# Side-chain mutations in a minibinder against thiazole synthase

This site on thiazole synthase from Alphaproteobacteria asks a binder to cover nonpolar side chains while accommodating charges of both signs around them. Alanine, valine, isoleucine and phenylalanine lie on strands and loops, close to glutamate, lysine and arginine. The starting binder is a helical protein of 82 residues. All structures and binding outcomes described here are computational estimates, and none has been measured.

Target sequence: MIAIILNGEQRQVRGGSIADLVASLGLDVKKVAVERNREIVPRSTLADVALAEGDALEIVHFVGGG

Starting binder sequence: GLSAEEVFKLGDKALDKAEELREEYKNSPNAEEDIEKVEGQSVALVKLLVELSRAIRKGASSSEIDDLIKKAEDLANEILNQ

Predicted starting complex, target first:
């Protein structure tokens, strides 16, 4: 477990990639926009970016079909 | 003007279009330039949408939120019109 800031709130999460985090939240990696430590993380790289203790993430989930 | 919900939907649609354009541009005569342009537009749009989401959560002024909505709408429409 590691401590991160997710959308302004401290959370304890399992370590792993950002893609692992997105999936653990029940979100579709094709329907999120992610900023890590004030830098945009392209969707194609979400599985390649490992979470680190103290990471600040902003995750925007696009709702609605399509 | 658009609501925040409407601009998030427009932004989602524009990001999907940008992915289609990147694939299409791989075979264009100016592939590198065209791909670089649309990749830059996508990053800028995501940045605006993240800023908008954060501004709403933090209770930013209606003026700041409307400005971010307008910027995101303009960029999303630029992508959609390519």
């Amino acid at each position: 477990m590691i401590a991160i800031i997710l959308n302004g709130e401290q959370r304890q999460v399992r370590g792993g990639s950002i893609a692992d985090l997105v999936a653990s939240l029940g979100l579709d990696v094709k329907k999120v926009a992610v900023e890590r430590n004030r830098e945009i993380v392209p969707r194609s790289t979400l599985a390649d970016v490992a979470l680190a203790e103290g990471d600040a993430l902003e995750i925007v989930h696009f709702v609605g079909g399509g | 003007g658009l609501s925040a919900e409407e601009v998030f939907k427009l932004g989602d649609k524009a990001l999907d279009k940008a992915e289609e354009l990147r694939e299409e541009y791989k075979n264009s005569p100016n592939a590198e330039e065209d791909i670089e342009k649309v990749e830059g537009q996508s990053v800028a749009l995501v940045k605006l949408l993240v800023e908008l989401s954060r501004a709403i959560r933090k209770g930013a002024s209606s003026s700041e939120i409307d400005d971010l909505i307008k910027k995101a709408e303009d960029l999303a429409n630029e992508i959609l019109n390519q």

Target residues are labelled as such throughout, and all others belong to the binder. On helix 1, F8 rests against target V60, while D12 and L15 meet target F62. D12 and D16 form salt bridges with target K31, and E19 forms one with target R43.

On helix 2, V43, V46 and K47 gather around target I40, with V46 also reaching target A33. L49 contacts target F62, and V50 lies against target E35 and E58. R54 pairs with both glutamates, close to the like charge of target R38, while R57 pairs with target E58 and hydrogen-bonds to the backbone of target N7.

A script chooses the mutations. Each candidate is built from and compared with the template, meaning the best design so far.

1. Changing F to H at position 8, on helix 1, lowers predicted affinity. The phenylalanine packs against target V60, whereas histidine only grazes target V60, H61 and F62. A smaller, more polar ring probably covers this nonpolar patch less well. The starting design remains the template.

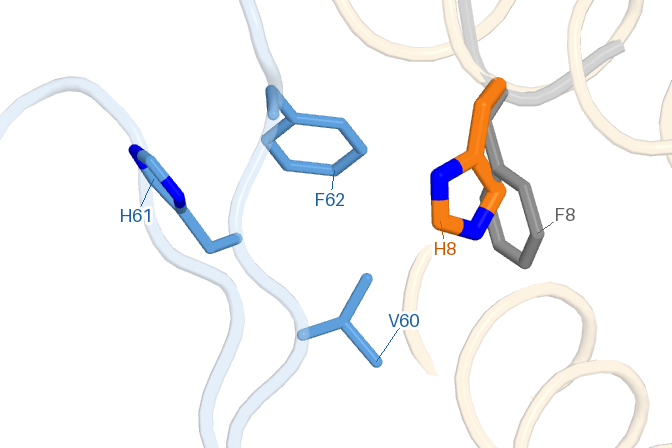
F to H at binder position 8 near target V60, H61 and F62, with the old side chain gray, the new one orange and target residues blue. Only one of the repeated predictions is pictured each time, with dashes for its possible hydrogen bonds; only those that persist from model to model count as bonds in the text.

2. This candidate combines D to Y at position 12, V to M at 43 and R to N at 57, and it ranks far worse. No reliable bound arrangement emerges, so its contacts are unknown. The mutations remove charged partners of target K31 and E58 and lengthen a side chain beside target I40, but their effects cannot be separated. None is kept.

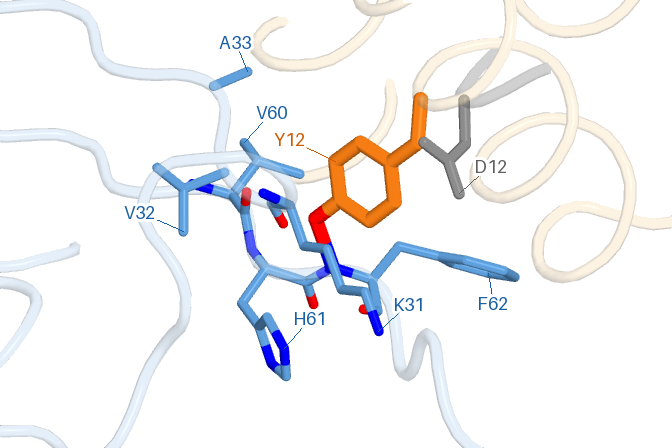
D to Y at binder position 12, with target K31, V60 and F62 among the residues shown.

3. Predicted affinity falls with D to N at position 12, L to E at 49 and V to A at 50. N12 trades the contacts with target K31 and F62 for a hydrogen bond to target R43. E49 meets target V60 instead of F62, while A50 still touches target E35 and E58. Elsewhere, K9 replaces L15 against target F62, S53 gains a hydrogen bond to target E58, and D16 loses its salt bridge. Taking both leucines off the aromatic ring may outweigh the gains, and the template stands.

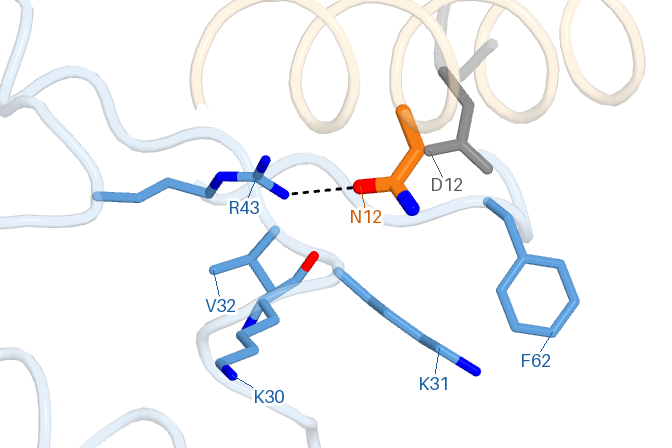
D to N at binder position 12, shown with target K31, R43 and F62.

4. Three mutations on helix 2, L to Y at position 49, V to N at 50 and R to K at 57, are expected to hurt greatly. The binder cannot be placed with confidence. A bulkier residue beside target F62, a polar amide against the target's strands and the loss of arginine's hydrogen-bonding geometry could each contribute. The candidate is dropped.

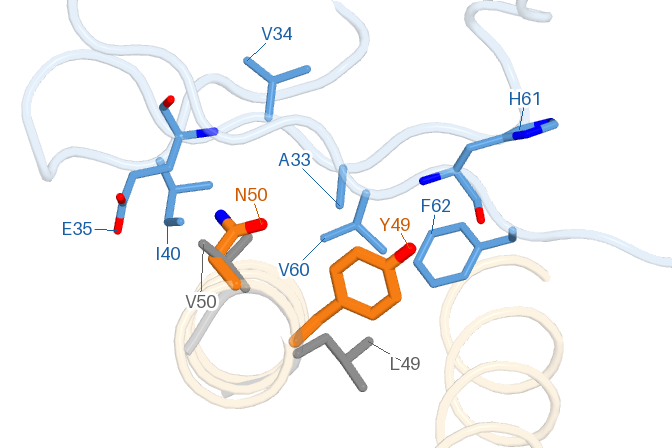
V to N at binder position 50 and L to Y at 49, overlaid on the template's pose near target E35, I40, V60 and F62.

5. With F to I at position 8, L to E at 15 and V to W at 46, predicted affinity is much lower. I8 contacts target F62 in place of V60, and E15 leaves target F62 for a salt bridge with target R43. W46 retains target A33 and I40 and extends to target R43. The new contacts apparently fail to make up for altered nonpolar packing, and the template is unchanged.

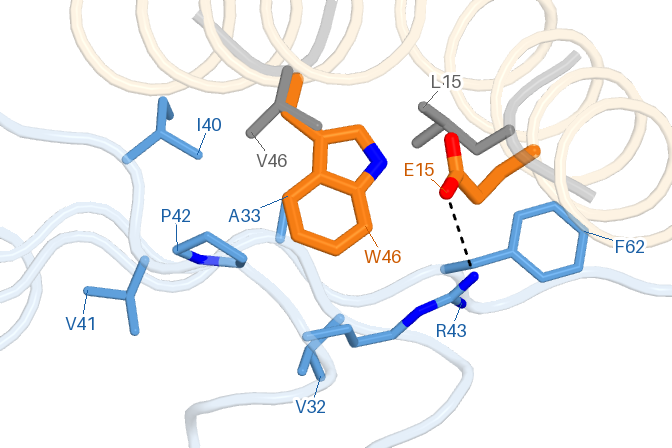
V to W at binder position 46 and L to E at 15, with target A33, I40, R43 and F62.

6. Mutating D to W at position 12, S to V at 53 and R to H at 57 gives a candidate that ranks far worse and is discarded. Its position on the target is too uncertain to assign contacts. In the template, S53 on helix 2 only brushes target V60, while D12 and R57 both form salt bridges. Histidine, shorter and mostly neutral, may be a poor partner for target E58, though the added bulk at the other positions could also matter.

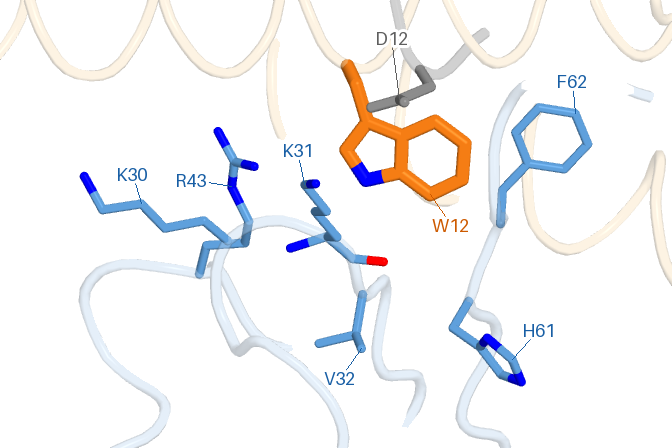
D to W at binder position 12, shown with target K31, R43 and F62.

7. Predicted affinity rises with E to D at position 19, S to Q at 42 and K to R at 47. On helix 1, the shorter D19 preserves the salt bridge to target R43. On helix 2, Q42 lightly touches that arginine, where serine had no stable contact, and R47 lies against target I40 as lysine did. The L15 backbone also gains a hydrogen bond to target R43. Better seating of this arginine is a plausible cause, but no single mutation can be credited. All three enter the template.

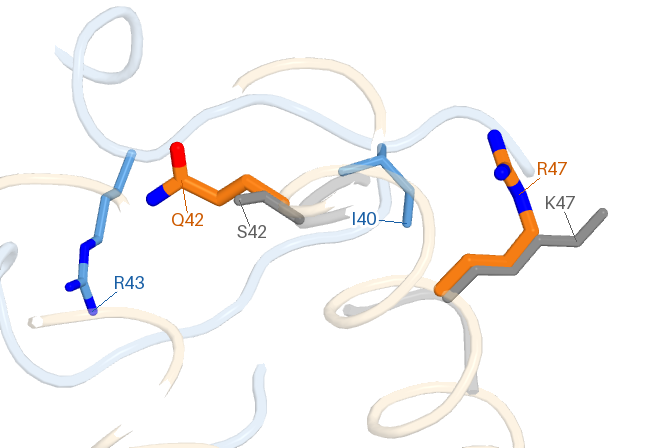
K to R at binder position 47 and S to Q at 42, beside target I40 and R43.

8. The combination of D to S at position 16, R back to K at 47 and S to N at 53 ranks worse. In the template, D16 bridges both target K31 and R43, whereas S16 scarcely reaches the arginine. K47 keeps the contact with target I40, N53 settles against target V60, and F8 adds target F62. Weaker polar contact at position 16 may explain the decline, although it is not isolated. The template stays as it is.

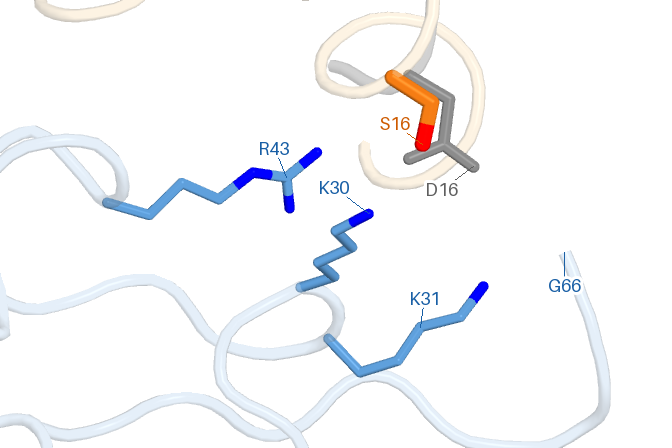
D to S at binder position 16, near target K30, K31 and R43.

9. Together, F to L at position 8, L to W at 15 and V to E at 46 lower predicted affinity sharply. L8 shifts from target V60 to target F62. W15 lies against target R43, giving up target F62 and the backbone hydrogen bond. E46 pairs with target R43, but D16 and D19 both lose their bridges to it. Holding a carboxylate beside nonpolar target A33 and I40 may add a desolvation cost. These mutations are not retained.

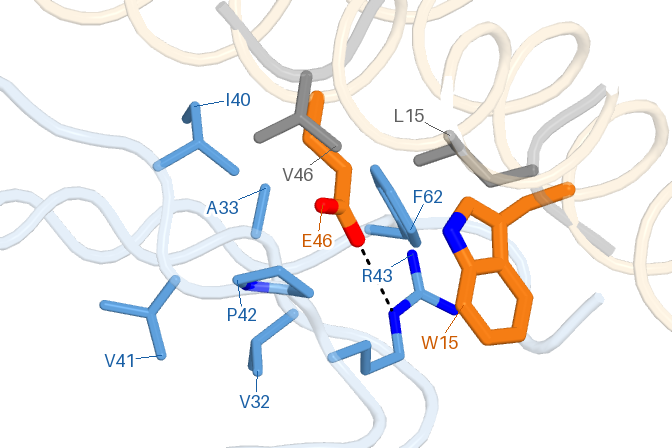
V to E at binder position 46 and L to W at 15, with target A33, I40, R43 and F62.

10. The single mutation V to A at position 46, on helix 2, is expected to help. Valine contacts target A33 and I40, while alanine keeps only the isoleucine. The lost contact does not itself explain the gain, but a smaller side chain may let the helix sit more comfortably against the target. A46 is carried forward in the new template.

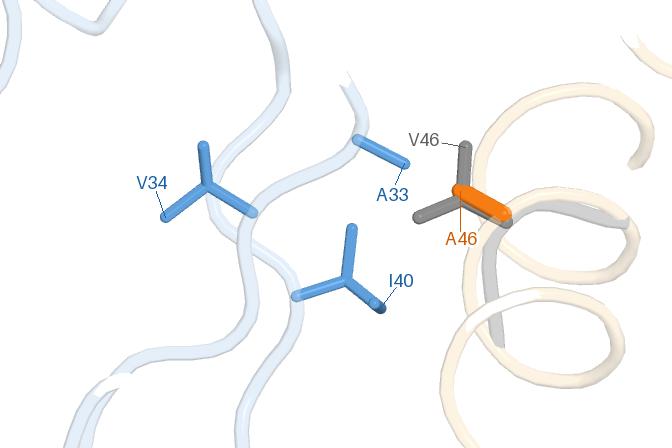
V to A at binder position 46, beside target A33, V34 and I40.

11. Predicted affinity is about the same after D to G at position 12, D to N at 16 and K to D at 70. Both salt bridges to target K31 disappear, G12 hardly reaches target F62, and N16 hydrogen-bonds to target R43. Position 70, on helix 3, has no stable contact in either form. F8 gains target F62, while L15 loses its backbone hydrogen bond. The lysine bridges appear dispensable in this setting, but the template is not replaced.

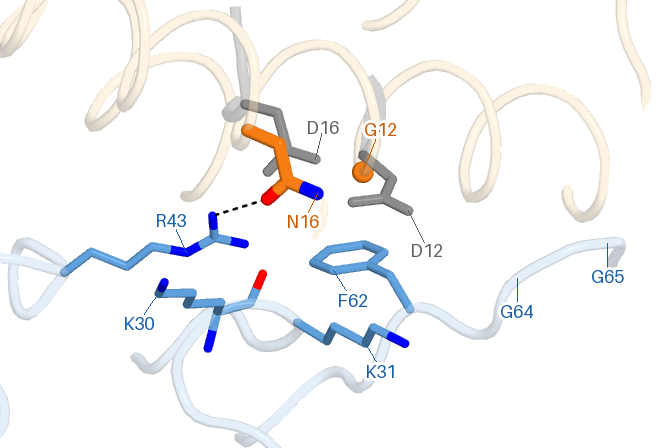
D to N at binder position 16 and D to G at 12, with target K31, R43 and F62.

12. A candidate with D to Y at position 12, K to L at 13 and D to P at 16, all on helix 1, ranks far worse. Y12 hydrogen-bonds to target K31 and contacts target F62 and G64, while position 13 stays out of the interface. P16 forfeits the bridges to target K31 and R43, and the L15 backbone hydrogen bond is lost. Proline lacks an amide hydrogen and may distort the helix, although tyrosine could share the blame. The candidate is set aside.

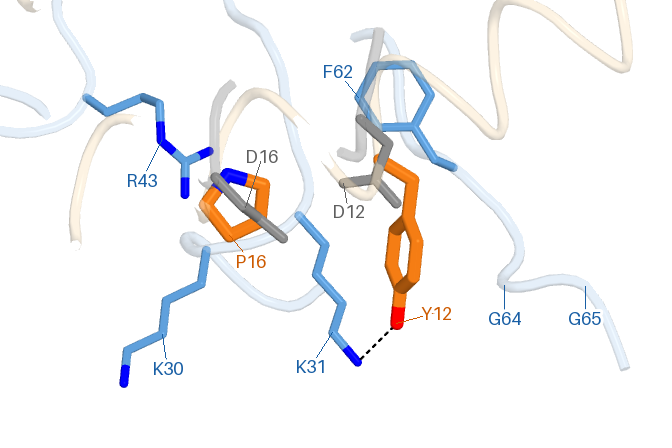
D to Y at binder position 12 and D to P at 16, near target K30, K31, R43 and F62.

13. Predicted affinity falls steeply with D to T at position 12, L to I at 49 and R to W at 57. T12 and I49 still meet target F62, but W57 holds neither target N7 nor E58. Both bridges to target K31 vanish, and F8 leaves target V60. New links from R47 to target E35 and the backbone of target R38 evidently do not compensate. Since candidate 11 tolerates losing the lysine bridges, the loss of R57 is a likelier contributor. The template is retained.

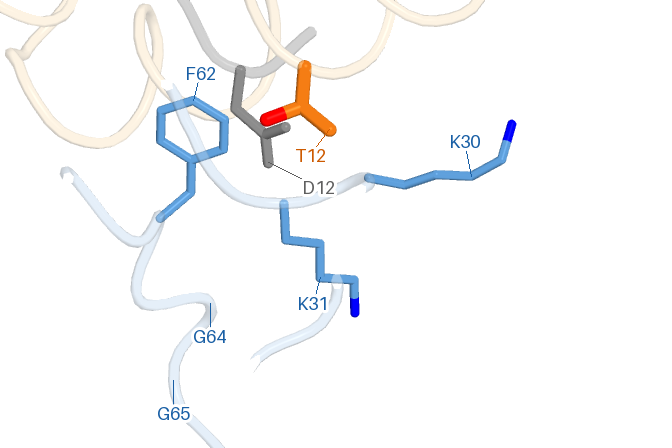
D to T at binder position 12, beside target K30, K31 and F62.

14. Replacing E with V at position 64, on helix 3, leaves the ranking essentially unchanged. Neither side chain makes a lasting contact with the target, which fits the neutral result. The template keeps E64.

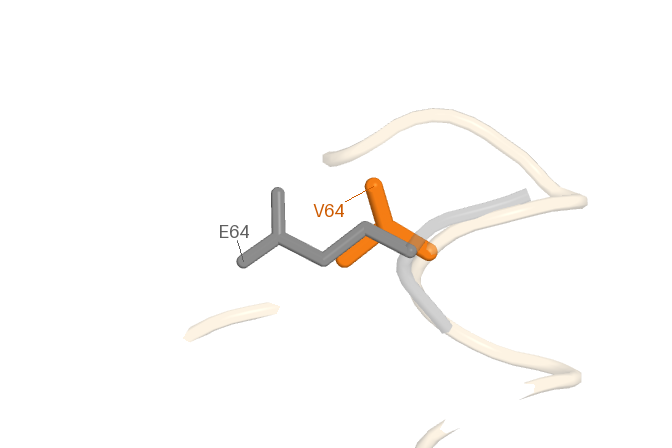
E to V at binder position 64, with no target residue close enough to draw.

15. Mutation of V to A at position 7, on helix 1, is expected to make little difference. Although this position neighbours F8, neither valine nor alanine engages the target consistently. V7 stays in the template.

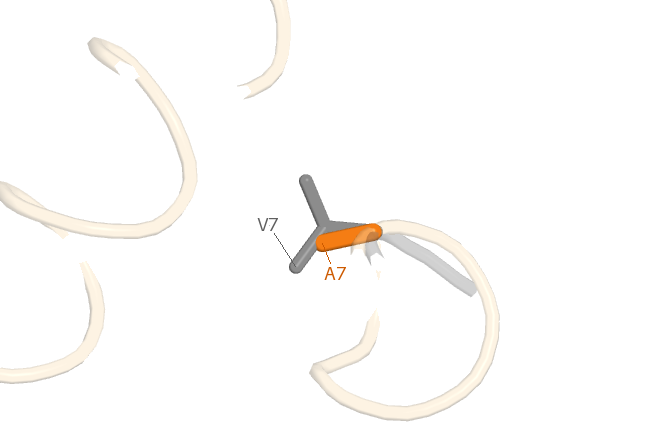
V to A at binder position 7, with no target residue within drawing range.

16. On helix 1, D to S at position 12, L to K at 15 and D to L at 19 give much lower predicted affinity. S12 and K15 both contact target F62, and K15 hydrogen-bonds to the backbone of target K30. L19 touches target R43 without pairing with its charge, and D16 loses both salt bridges. Removing two acids and adding a lysine probably suits this basic part of the target poorly. None of the three is adopted.

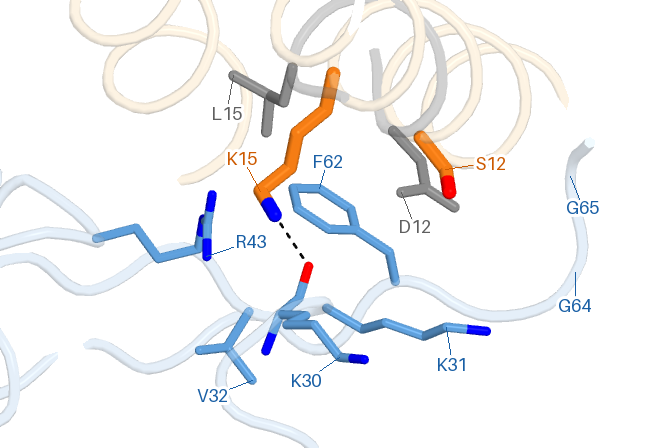
L to K at binder position 15 and D to S at 12, with target K30, K31, R43 and F62.

17. On its own, D to N at position 16 ranks about level with the template. A hydrogen bond to target R43 replaces the bridges to target K31 and R43, and L15 loses its backbone hydrogen bond. Meanwhile F8, V43 and V50 gain contacts with target F62, P42 and I40, respectively. As in candidate 11, a neutral amide seems adequate here, perhaps aided by the extra packing. The template keeps D16.

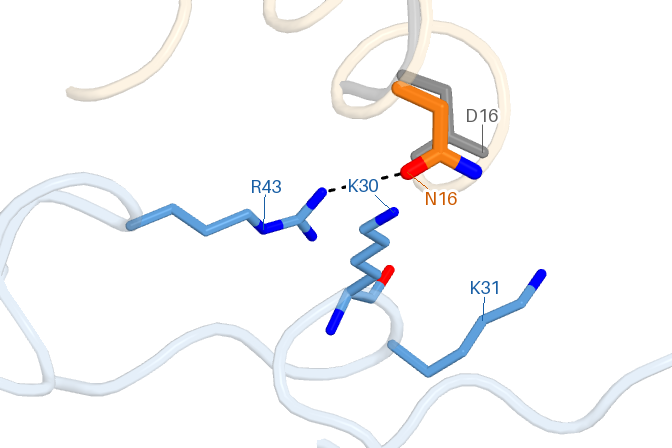
D to N at binder position 16, near target K30, K31 and R43.

18. Changing L to Y at position 15, on helix 1, is expected to hurt substantially. Tyrosine still contacts target F62 and also lies against target R43, but that arginine loses its hydrogen bond to the binder backbone and its bridge to D16. Candidate 17 tolerates similar losses, so the fit of the larger ring may be the greater problem. Leucine is kept.

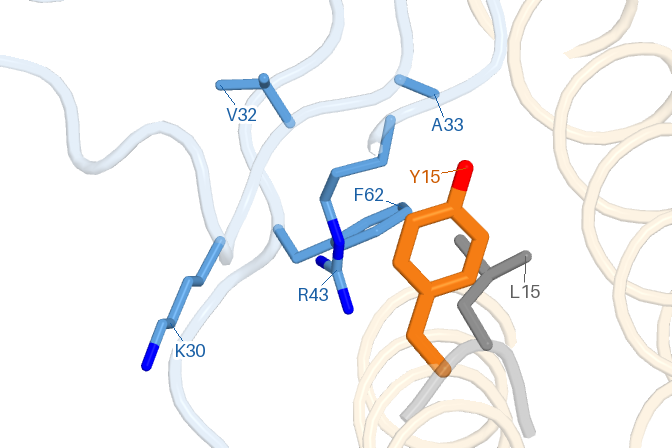
L to Y at binder position 15, shown with target A33, R43 and F62.

19. With V to D at position 50, on helix 2, predicted affinity is far lower. The template's valine sits among target A33, E35, E58 and V60, whereas the candidate has no dependable bound arrangement. Aspartate would place a negative charge on a partly nonpolar surface beside two glutamates, so repulsion and desolvation are likely causes. Valine is kept.

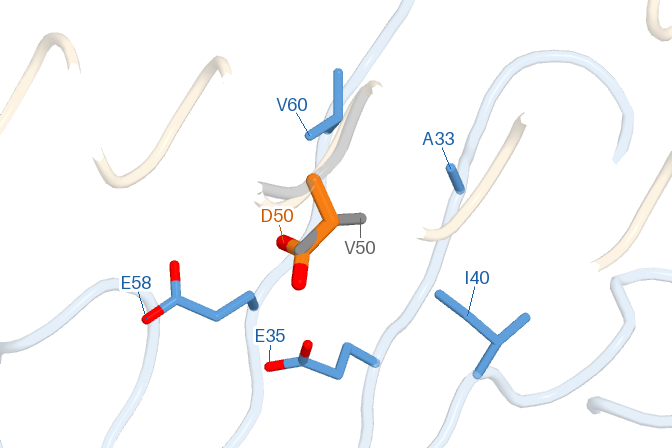
V to D at binder position 50, overlaid on the template's pose with target A33, E35, I40, E58 and V60.

The best design overall is candidate 10, which carries E to D at position 19, S to Q at 42, V to A at 46 and K to R at 47. It ranks far better than the starting design, and its interface is predicted with confidence.

Final binder sequence: GLSAEEVFKLGDKALDKADELREEYKNSPNAEEDIEKVEGQQVALARLLVELSRAIRKGASSSEIDDLIKKAEDLANEILNQ

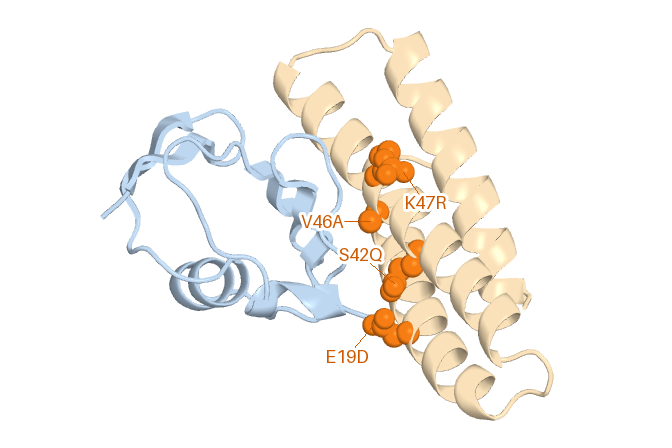
The final complex, with the target pale blue, the binder pale orange and side chains that differ from the start as orange spheres.

The predictions favor a nonpolar centre with carefully sized side chains. Single mutations give the firmest evidence: phenylalanine over histidine at position 8 against target V60, leucine over tyrosine at 15 against target F62, alanine over valine at 46 against target I40, and valine over aspartate at 50 against the target's strands. V43 and L49 complete this surface, although neither is tested alone.

Around that centre, the favored design offers R54 and R57 to the target's acidic patch at E35 and E58, and offers D16, D19 and the L15 backbone to target R43. R54 is never varied, R57 changes only alongside other residues, and D19, Q42 and R47 are supported only as a set. The bridges to target K31 appear less important, and position 16 accepts asparagine. Single mutations away from the interface, at positions 7 and 64, have little predicted effect.

The predictions argue against a large aromatic ring at position 15 and an acid at 50. With less certainty, because the mutations come in groups, they also disfavor charge at 15, bulk or charge at 46, large rings at 12, proline at 16 and replacement of arginine at 57.